The target was a flavin reductase from Micromonosporaceae, possibly a single domain of it: MSAPNASPVPDRGGRAMRPHTPMRPRWLCRVCAGPWPCQPARLLLLMDYRRDRVALSIYMAACLFDATADLLRQNPDPQELFDRFVGWTARPTLR

The starting antibody Fv, numbered sequentially along each chain, was: VH: QVQLQESGPGLVKPSQTLSLTCSFSGFSLSSPGTQIGWIRQPSGKGLEWLAHIFEYNIKLYNPSLKSRLTISKDTSKNQVSLKITSVTAADTAVYFCAHTGDDEPDRKYWGQGTLVTVSS VL: DIQMTQSTSSLSASVGDRVTITCRASQSISDGFNWYQQKPGKAVKLLIYYADKLASGVPSRFSGSGSGTDYTLTISSLQQEDFATYFCQQFGDTQWTFGQGTKLEIK

Structure prediction before any mutation:
Amino acid sequence: MSAPNASPVPDRGGRAMRPHTPMRPRWLCRVCAGPWPCQPARLLLLMDYRRDRVALSIYMAACLFDATADLLRQNPDPQELFDRFVGWTARPTLR
Amino acid sequence: QVQLQESGPGLVKPSQTLSLTCSFSGFSLSSPGTQIGWIRQPSGKGLEWLAHIFEYNIKLYNPSLKSRLTISKDTSKNQVSLKITSVTAADTAVYFCAHTGDDEPDRKYWGQGTLVTVSS
Amino acid sequence: DIQMTQSTSSLSASVGDRVTITCRASQSISDGFNWYQQKPGKAVKLLIYYADKLASGVPSRFSGSGSGTDYTLTISSLQQEDFATYFCQQFGDTQWTFGQGTKLEIK
């Protein structure tokens, strides 16, 4: 699968070298220390894929597949993993 | 205005379980990006991180204490709880809860702290 | 594990002085570095986030700098209300680690 790499969240006064990317195998954001995708990562992904939400859903489904394997020992709820990784990718953002 | 208030027993005997509650006003635990942490400070000493709870019921624990710690949330009561089992005098400290949400990096909200003494 | 070291545990200064407090990480950290202020009987207050960004409501006499392993907090003109204990903190390795604290005392 050749999904594009996530770009850093734009910050016009900001630090392009501060990407909100996951630390595997725990899938926590290297910047926020909370669960990836964090809100800044989601906003950037929605912007980067604004003309191709199907590609975003495919990319995030690949992440979900990897995260399911990595997080197996924590017995995660499959619906919660889906909501975290994929469920937000189809929502209208222009409202 | 976001406010946090710790509640605890004040005095706990050795070997018992210490239970703490953090109550919130000014935000809801069901809100996106919610992150709640527990930090303690023994008298005259530095700050020690204990645990965090996040969205999707994800939990992180200080590895040196993990076997004794349980963090949980009750969204209907807008509360987060921490339990520490098998306490000793080393667990005597002021206990703080803090809101450390990921969408407000310039605002961290700490409670005033609650003193817990472990004594025979 | 990343250890945070504040080599100075206590520092004496006078109102109006420029004060610098230092913190060293045992390994390079990228973004998750903060400074906090603690006064007896009060809630801990965030001063600086992401090493150099001023938190909301913090006076402009406070500033932070540093990257990698070496970080500083500077108070450009010390005020009476600034006498407190200052902690550095990192969270870039999924654990929160605090420095031991530097107590700033009136000379």
């Amino acid at each position: 699968m050749s999904a594009p790499n996530a770009s850093p969240v734009p910050d016009r006064g900001g630090r392009a070298m501060r990407p909100h990317t996951p630390m595997r195998p725990r899938w926590l954001c290297r910047v926020c220390a909370g669960p990836w995708p964090c809100q800044p990562a989601r906003l950037l992904l929605l912007m980067d894929y604004r003309r191709d939400r199907v590609a975003l859903s495919i990319y995030m489904a690949a992440c979900l597949f990897d995260a399911t394997a990595d997080l197996l020992r924590q017995n995660p709820d499959p619906q919660e993993l889906f909501d975290r990784f994929v469920g937000w990718t189809a929502r209208p953002t222009l409202r | 205005q976001v406010q946090l208030q710790e509640s605890g027993p004040g005095l706990v005997k050795p070997s018992q379980t210490l239970s703490l509650t953090c109550s919130f006003s000014g935000f809801s635990l069901s809100s996106p990006g919610t992150q709640i942490g527990w930090i303690r400070q023994p008298s005259g000493k530095g700050l020690e991180w204990l645990a965090h709870i996040f969205e999707y019921n994800i939990k992180l624990y200080n590895p040196s204490l993990k076997s004794r710690l349980t963090i949980s949330k009750d969204t209907s009561k807008n509360q987060v709880s921490l339990k520490i089992t098998s306490v000793t005098a080393a667990d005597t400290a002021v206990y703080f809860c803090a809101h450390t949400g990921d969408d407000e990096p310039d605002r961290k909200y700490w409670g005033q702290g609650t003193l817990v003494t472990v004594s025979s | 594990d990343i250890q945070m070291t504040q080599s100075t545990s206590s520092l004496s200064a006078s109102v109006g002085d420029r004060v610098t407090i230092t913190c060293r990480a045992s390994q390079s950290i990228s973004d998750g570095f903060n400074w906090y202020q603690q006064k007896p009987g009060k809630a801990v207050k965030l001063l600086i986030y992401y090493a150099d960004k001023l938190a909301s409501g913090v006076p402009s006499r406070f500033s932070g700098s540093g990257s990698g392993t070496d970080y500083t907090l500077t108070i450009s003109s010390l005020q009476q209300e600034d006498f407190a204990t200052y902690f550095c903190q990192q969270f870039g390795d999924t654990q929160w680690t605090f420095g031991q604290g530097t107590k700033l005392e009136i000379k």

All structures and outcomes here were computed, with each mutant judged by the score of its predicted interface rather than by experiment.

## Mutant 1

The first mutant was heavy N57K + heavy D102S. Asn57, in CDR-H2, had no consistent contact with the target, while Asp102, in CDR-H3, lay against target Cys32 and Cys38. Predicted binding was reduced, and the starting design remained the incumbent. The mutant could not be placed reliably on the target. Serine may have been too short to keep the aspartate's contacts, although the added lysine could also have been responsible.

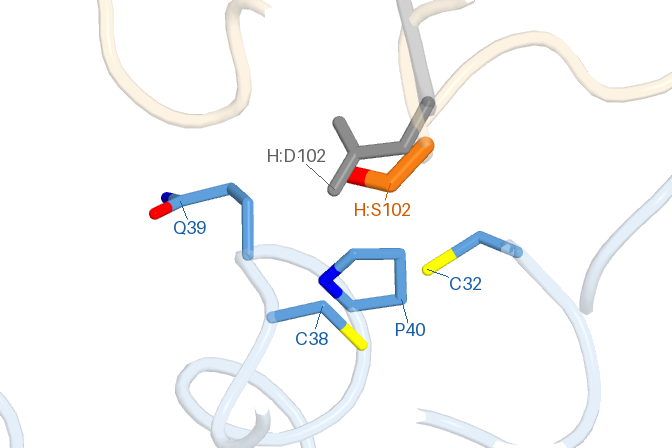
Heavy D102S is shown with the old side chain in gray, the new one in orange, and target Cys32, Cys38, Gln39 and Pro40 in blue. In every panel, a dashed line is a polar contact in that particular model; the text counts only contacts that most of the models share.

## Mutant 2

In heavy Q35T + light K53W, the original glutamine had grazed target Cys32 and Gly34, and the lysine had grazed target Arg15 and Arg18. The pair was inferior by the score. No dependable binding geometry emerged, and the faint original contacts did not explain the loss.

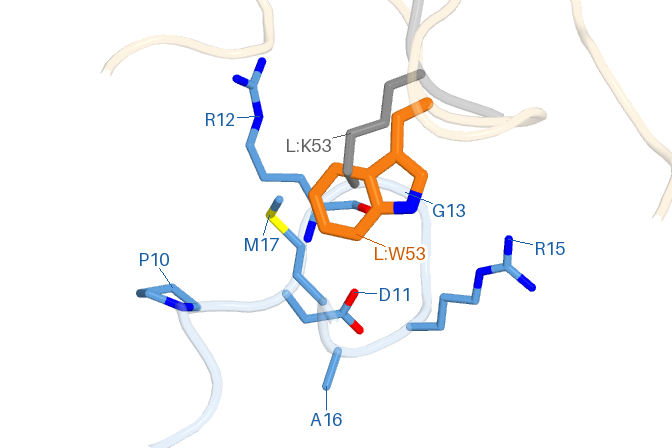
Light K53W is shown near a target stretch that includes Asp11, Arg12 and Arg15.

## Mutant 3

Heavy E55A + light K53E changed the same CDR-L2 lysine, beside target Arg15 and Arg18, along with a CDR-H2 glutamate that just reached target Arg42. Predicted binding was improved, and this mutant became the incumbent.

The antibody shifted on the target. Light Glu53 formed a salt bridge with target Arg15, and heavy Ala55 brushed target Pro35. Heavy Gln35 gained a hydrogen bond to the backbone of target Cys32, while heavy Tyr56 met target Pro35 and hydrogen-bonded to Arg42. Exchanging a positive charge for a negative one near arginines plausibly turned repulsion into attraction, though neither mutation was tested alone.

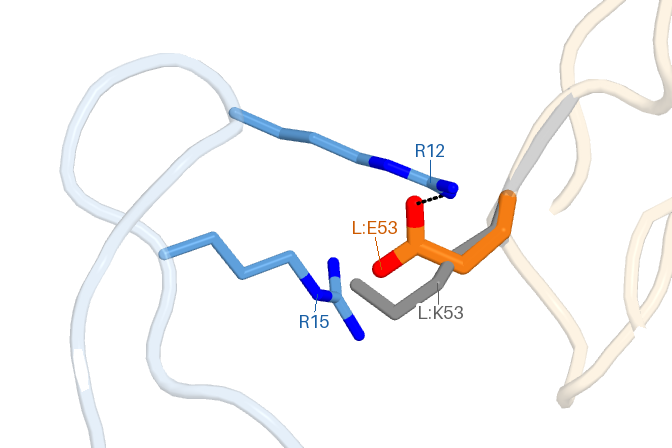
Light K53E is shown with target Arg12 and Arg15, with the old binder superimposed on the new pose.

## Mutant 4

Heavy A55F + light D52Y put aromatic rings at two peripheral positions. Ala55 had lightly touched target Pro35, and Asp52 had just reached target Arg15 and Arg18. The combination was predicted to be very harmful, and it gave no trustworthy complex. The rings may have lacked room, or the arginines may have lost a useful negative neighbor.

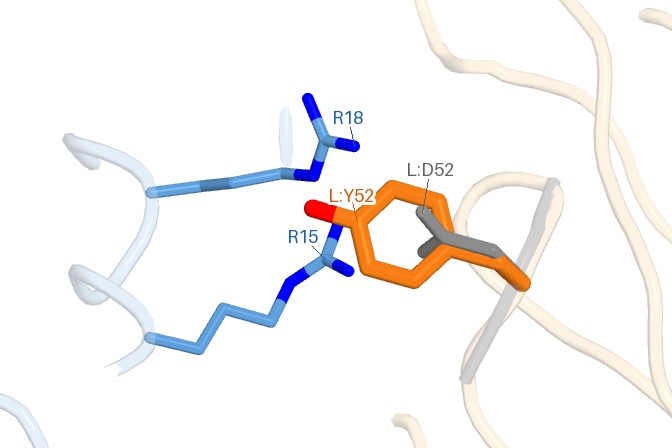
Light D52Y is shown with target Arg15 and Arg18, with the mutant superimposed on the earlier design's pose.

## Mutant 5

Next came heavy I58L + light S30G. Ile58 had rested on target Pro35, and Ser30 had made marginal contact with target Arg30. Predicted binding was greatly reduced, and the bound arrangement was uncertain. Leucine branches farther from the backbone than isoleucine and might have fitted the proline less well, while glycine might have loosened CDR-L1.

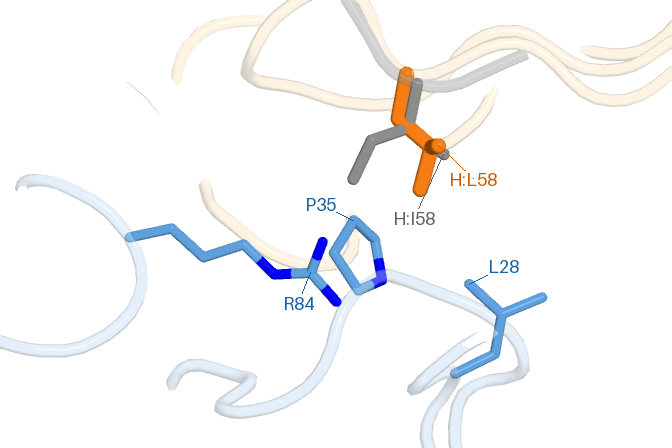
Heavy I58L is overlaid on the earlier design's pose, beside target Leu28, Pro35 and Arg84.

## Mutant 6

Heavy E104G + light G92D removed an acid from CDR-H3 and added one to CDR-L3. Glu104 had no regular partner on the target, and Gly92 had skimmed target Met23. These mutations were expected to hurt.

The new residues were no more engaged than the old. Heavy Pro105 replaced heavy Asp102 against target Cys32, and light Tyr50 lost its backbone hydrogen bond to target Arg18. This suggested an indirect cost through loop rearrangement, which could not be assigned to either mutation.

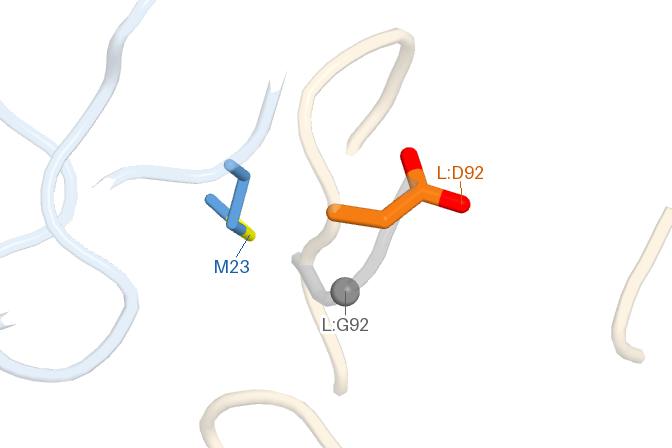
Light G92D is shown beside target Met23.

## Mutant 7

Heavy Q35L + light Y50W altered two hydrogen-bonding residues. Gln35 had bonded to the backbone of target Cys32. Tyr50 had lain against target Arg18 and Val31, bonding to the former through its own backbone and to the backbone of the latter through its side chain. The mutant was far inferior by the score and had no reliable placement. Leucine lacks the amide and tryptophan the hydroxyl, so lost bonds to the target backbone were a likely cause.

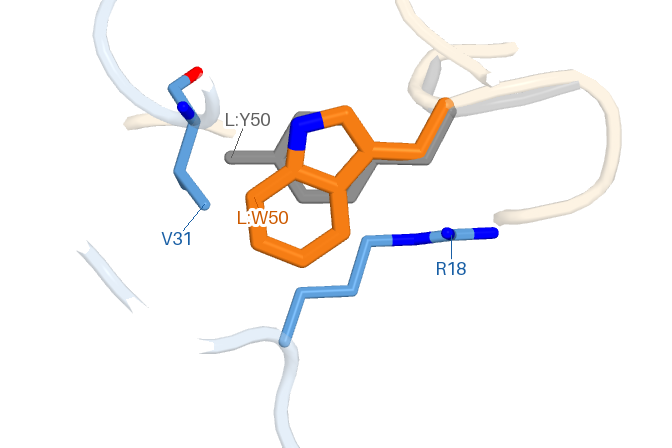
Light Y50W is overlaid on the earlier design's pose, with target Arg18 and Val31.

## Mutant 8

The single mutation light G32Y added a large ring to CDR-L1, where glycine had made no lasting target contact. It was expected to hurt severely, and no convincing complex was obtained. In this incumbent, the surrounding loops may have been unable to accommodate the ring.

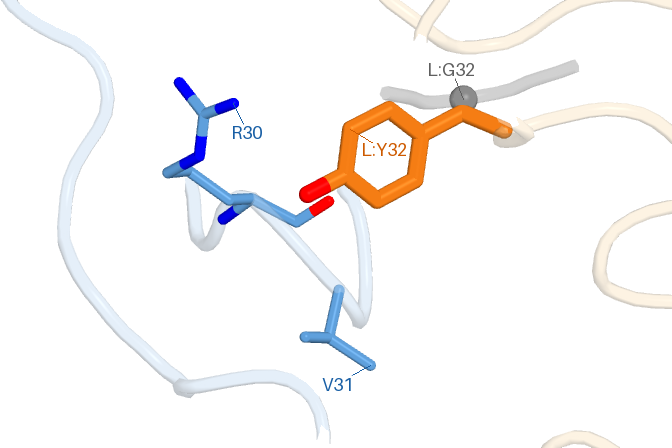
Light G32Y is shown with target Arg30 and Val31.

## Mutant 9

Light G92N replaced the CDR-L3 glycine that skimmed target Met23. Predicted binding was greatly improved, and Asn92 joined heavy Ala55 and light Glu53 in the incumbent.

The asparagine itself still scarcely reached Met23. Elsewhere, heavy Phe54 gained contact with target Ala33 and light Phe91 with target Val31, although light Tyr50 lost its backbone bond to target Arg18 and heavy Lys66 approached the similarly charged target Arg26. Direct contacts did not explain so large a gain. Asparagine may have steadied the loop without the charge that aspartate brought in mutant 6, but the second mutation there clouded the comparison.

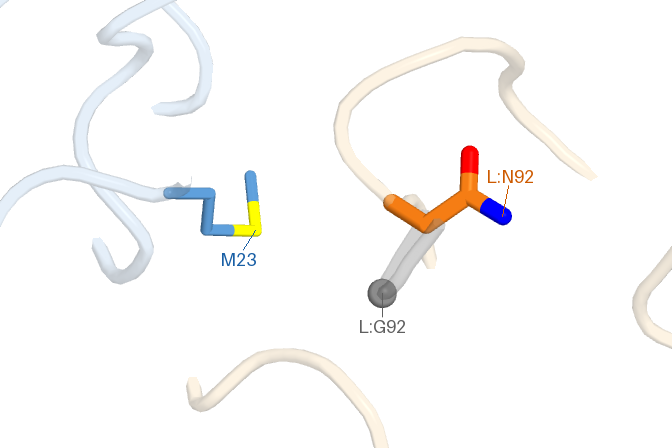
Light G92N is shown beside target Met23.

## Mutant 10

Light D93N exchanged an acid for its amide. Asp93 had leaned on target Met23 and made a backbone hydrogen bond to target Arg26. The mutation was predicted to be harmful. Asn93 touched both target residues, but the hydrogen bond was gone. Because the two side chains are nearly alike in shape, the negative charge had probably helped to position the loop near the arginine.

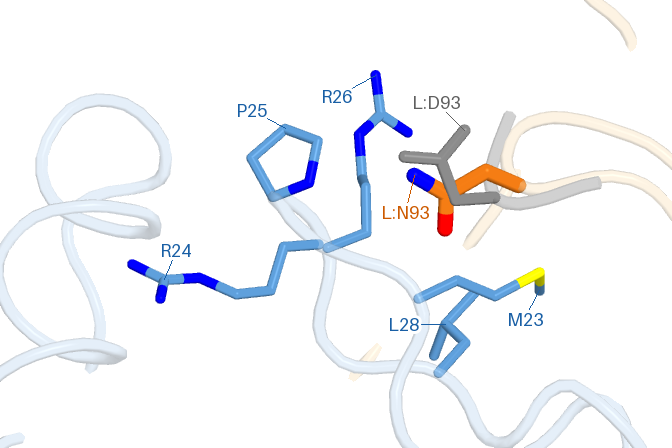
Light D93N is shown with target Met23 through Arg26 and Leu28.

## Mutant 11

Heavy D102M + light D93Q removed two acids. In the incumbent, Asp102 nestled among target Cys32, Cys38, Gln39 and Pro40 and hydrogen-bonded to the Gln39 backbone, while Asp93 engaged target Met23 and Arg26. Predicted binding was sharply reduced, leaving no dependable structure to inspect. A methionine side chain could hardly have reproduced the bond to Gln39, and glutamine removed the same charge as in mutant 10, so both may have contributed.

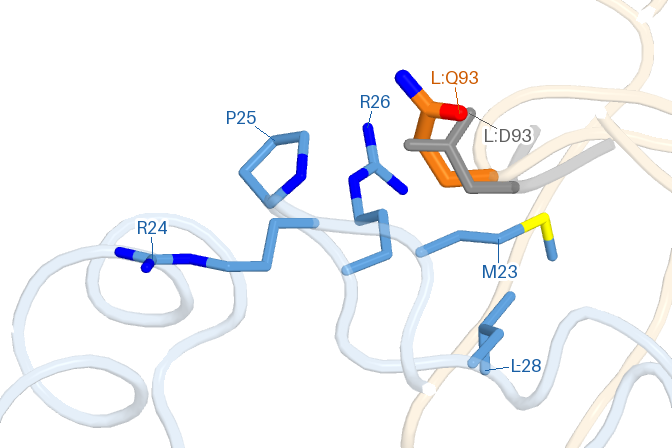
Light D93Q is shown near target Met23, Arg24, Pro25, Arg26 and Leu28.

## Mutant 12

Light F91L substituted a smaller aliphatic group for a ring that had contacted target Met23, Arg30, Val31 and Ala33. The mutant was inferior by the score. Leu91 retained only Ala33, and heavy Gln35 lost its bond to target Cys32. Light Asp93 gained contact with target Leu28 and heavy Lys66 was no longer close to target Arg26, but these changes apparently did not make up for the ring's broad surface.

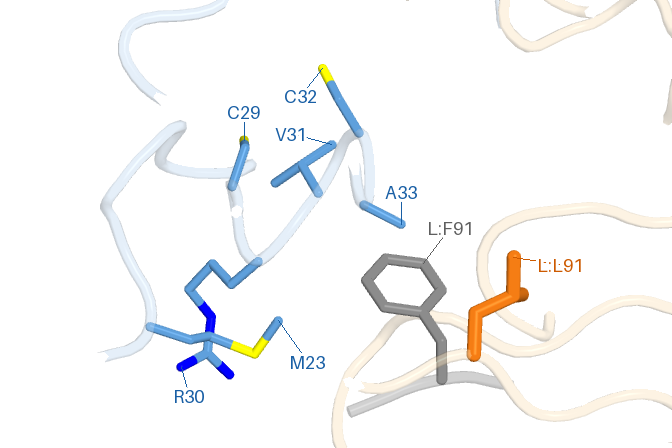
Light F91L is shown with target Met23 and Cys29 through Ala33.

## Mutant 13

In heavy D102S + light E53N, the aspartate had occupied its site by target Cys32 and Cys38 through Pro40, and the glutamate had by now formed a salt bridge with target Arg18. The pair was expected to hurt greatly, and its contacts could not be established. Loss of the salt bridge was one plausible cause. Loss of Asp102 was another, since every mutant lacking it had fallen behind, though always with a second mutation present.

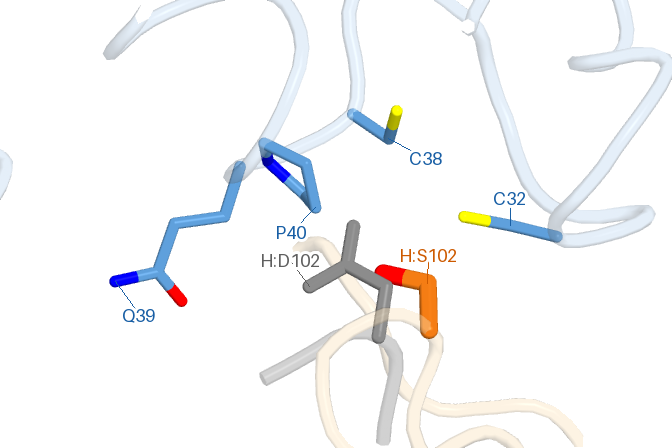
Heavy D102S is shown among target Cys32, Cys38, Gln39 and Pro40.

## Mutant 14

Heavy F54Y + heavy I58L made two conservative changes in CDR-H2. Phe54 had covered target Ala33, Gly34 and Pro35, with Ile58 also against the proline. The mutant was far inferior by the score and could not be positioned with confidence. This nonpolar patch may have had little tolerance for an added hydroxyl or altered branching. I58L had also appeared in mutant 5, so the tyrosine was not necessarily at fault.

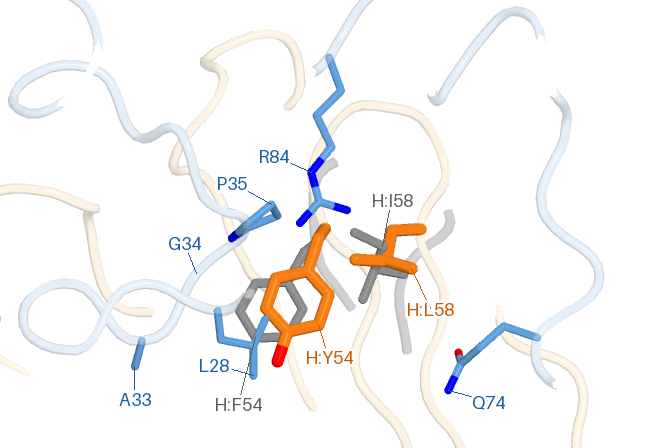
Heavy F54Y + heavy I58L is shown with target residues including Leu28, Ala33, Gly34, Pro35 and Arg84.

## Mutant 15

Light G32Y + light W96F enlarged one side chain and shrank another. In the incumbent, Gly32 grazed target Arg30 and Val31, and Trp96 grazed target Ala33. Predicted binding was improved, and both mutations were carried forward.

Tyr32 lay along target Val31, Cys32 and Ala33, and Phe96 settled against Ala33. Light Ser30 gained contact with target Met23 and light Asp31 with target Val31, while light Phe91 traded target Arg30 and Val31 for Leu28. The same tyrosine had been predicted to be very harmful in mutant 8, so its effect appeared to depend on its neighbors. The smaller Phe96, the previously acquired light Asn92, or both may have allowed it to fit.

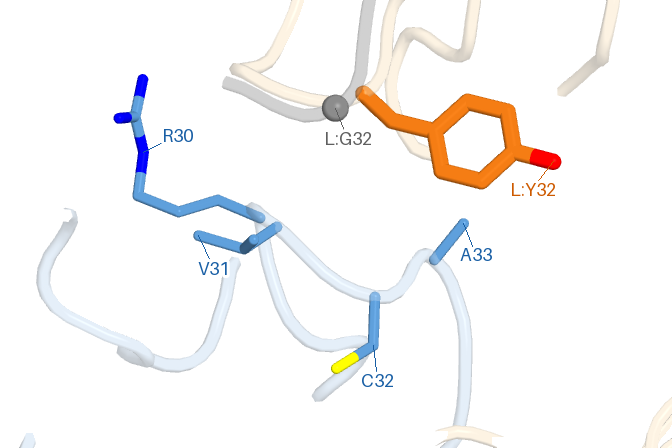
Light G32Y is shown with target Arg30, Val31, Cys32 and Ala33.

## Mutant 16

Heavy F54L + light Y32R replaced two rings. Phe54 had covered target Ala33 through Pro35, and Tyr32 had covered target Val31 through Ala33. The combination was predicted to be very harmful, and the incumbent was retained.

Leu54 touched target Leu28 and Pro35 but no longer Ala33 or Gly34. Arg32 lay against target Met23 and Arg30, bringing two positive charges together. Despite some new contacts elsewhere, light Ser30 lost its hydrogen bond to the backbone of target Arg30, and heavy Asp102 lost contact with target Pro40. Repulsion and reduced aromatic coverage were both likely costs.

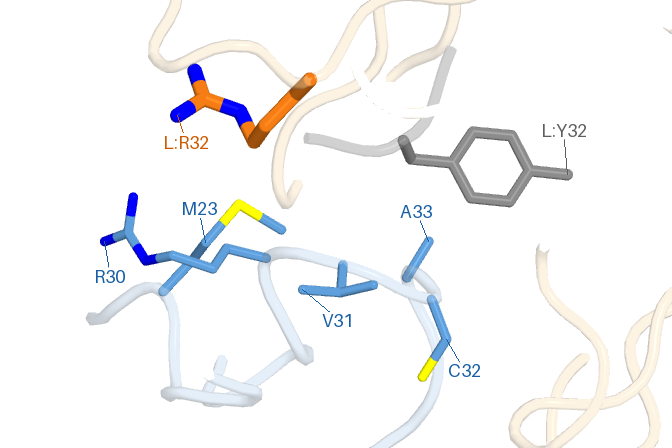
Light Y32R is shown with target Met23 and Arg30 through Ala33.

## The resulting design

The best design was mutant 15, which was far superior to the start by the score and had a confidently predicted interface. It carried heavy E55A + light G32Y + light K53E + light G92N + light W96F.

Its sequence was: VH: QVQLQESGPGLVKPSQTLSLTCSFSGFSLSSPGTQIGWIRQPSGKGLEWLAHIFAYNIKLYNPSLKSRLTISKDTSKNQVSLKITSVTAADTAVYFCAHTGDDEPDRKYWGQGTLVTVSS VL: DIQMTQSTSSLSASVGDRVTITCRASQSISDYFNWYQQKPGKAVKLLIYYADELASGVPSRFSGSGSGTDYTLTISSLQQEDFATYFCQQFNDTQFTFGQGTKLEIK

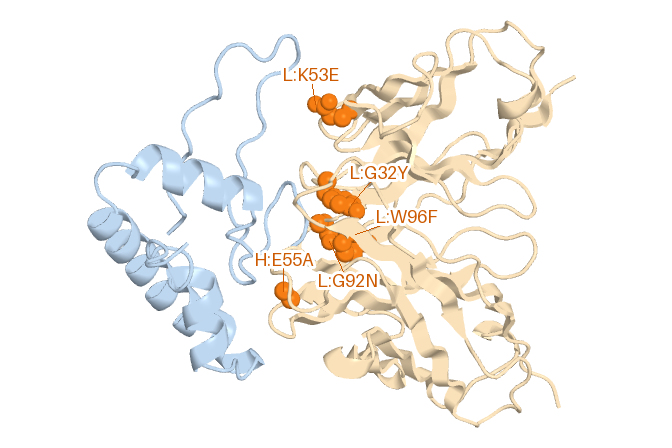
The whole final complex is shown with the target in pale blue, the binder in pale orange, and the side chains that differ from the start as orange spheres.

The predictions favored aromatic coverage of the target stretch from Val31 to Pro35, supplied by heavy Phe54 and Tyr56 and by light Tyr32, Tyr50, Phe91 and Phe96, with heavy Ile58 against the proline. They also favored polar groups that could bond to the target backbone: heavy Gln35 at Cys32, heavy Asp102 at Gln39, and light Ser30 at Arg30. Acids suited the target's arginines, with light Asp31, Asp52 and Glu53 forming salt bridges among Arg30, Arg15 and Arg18, and aspartate preferred to asparagine at light 93, near target Arg26. Asparagine was preferred to glycine at light 92, perhaps for loop shape.

The predictions argued against removing those acids, placing positive charge beside the target's arginines, or trimming the central rings to leucine, although much of that evidence came from paired mutations. Added bulk required a suitable setting: tyrosine at light 32 was favored only in the company of light Asn92 and Phe96.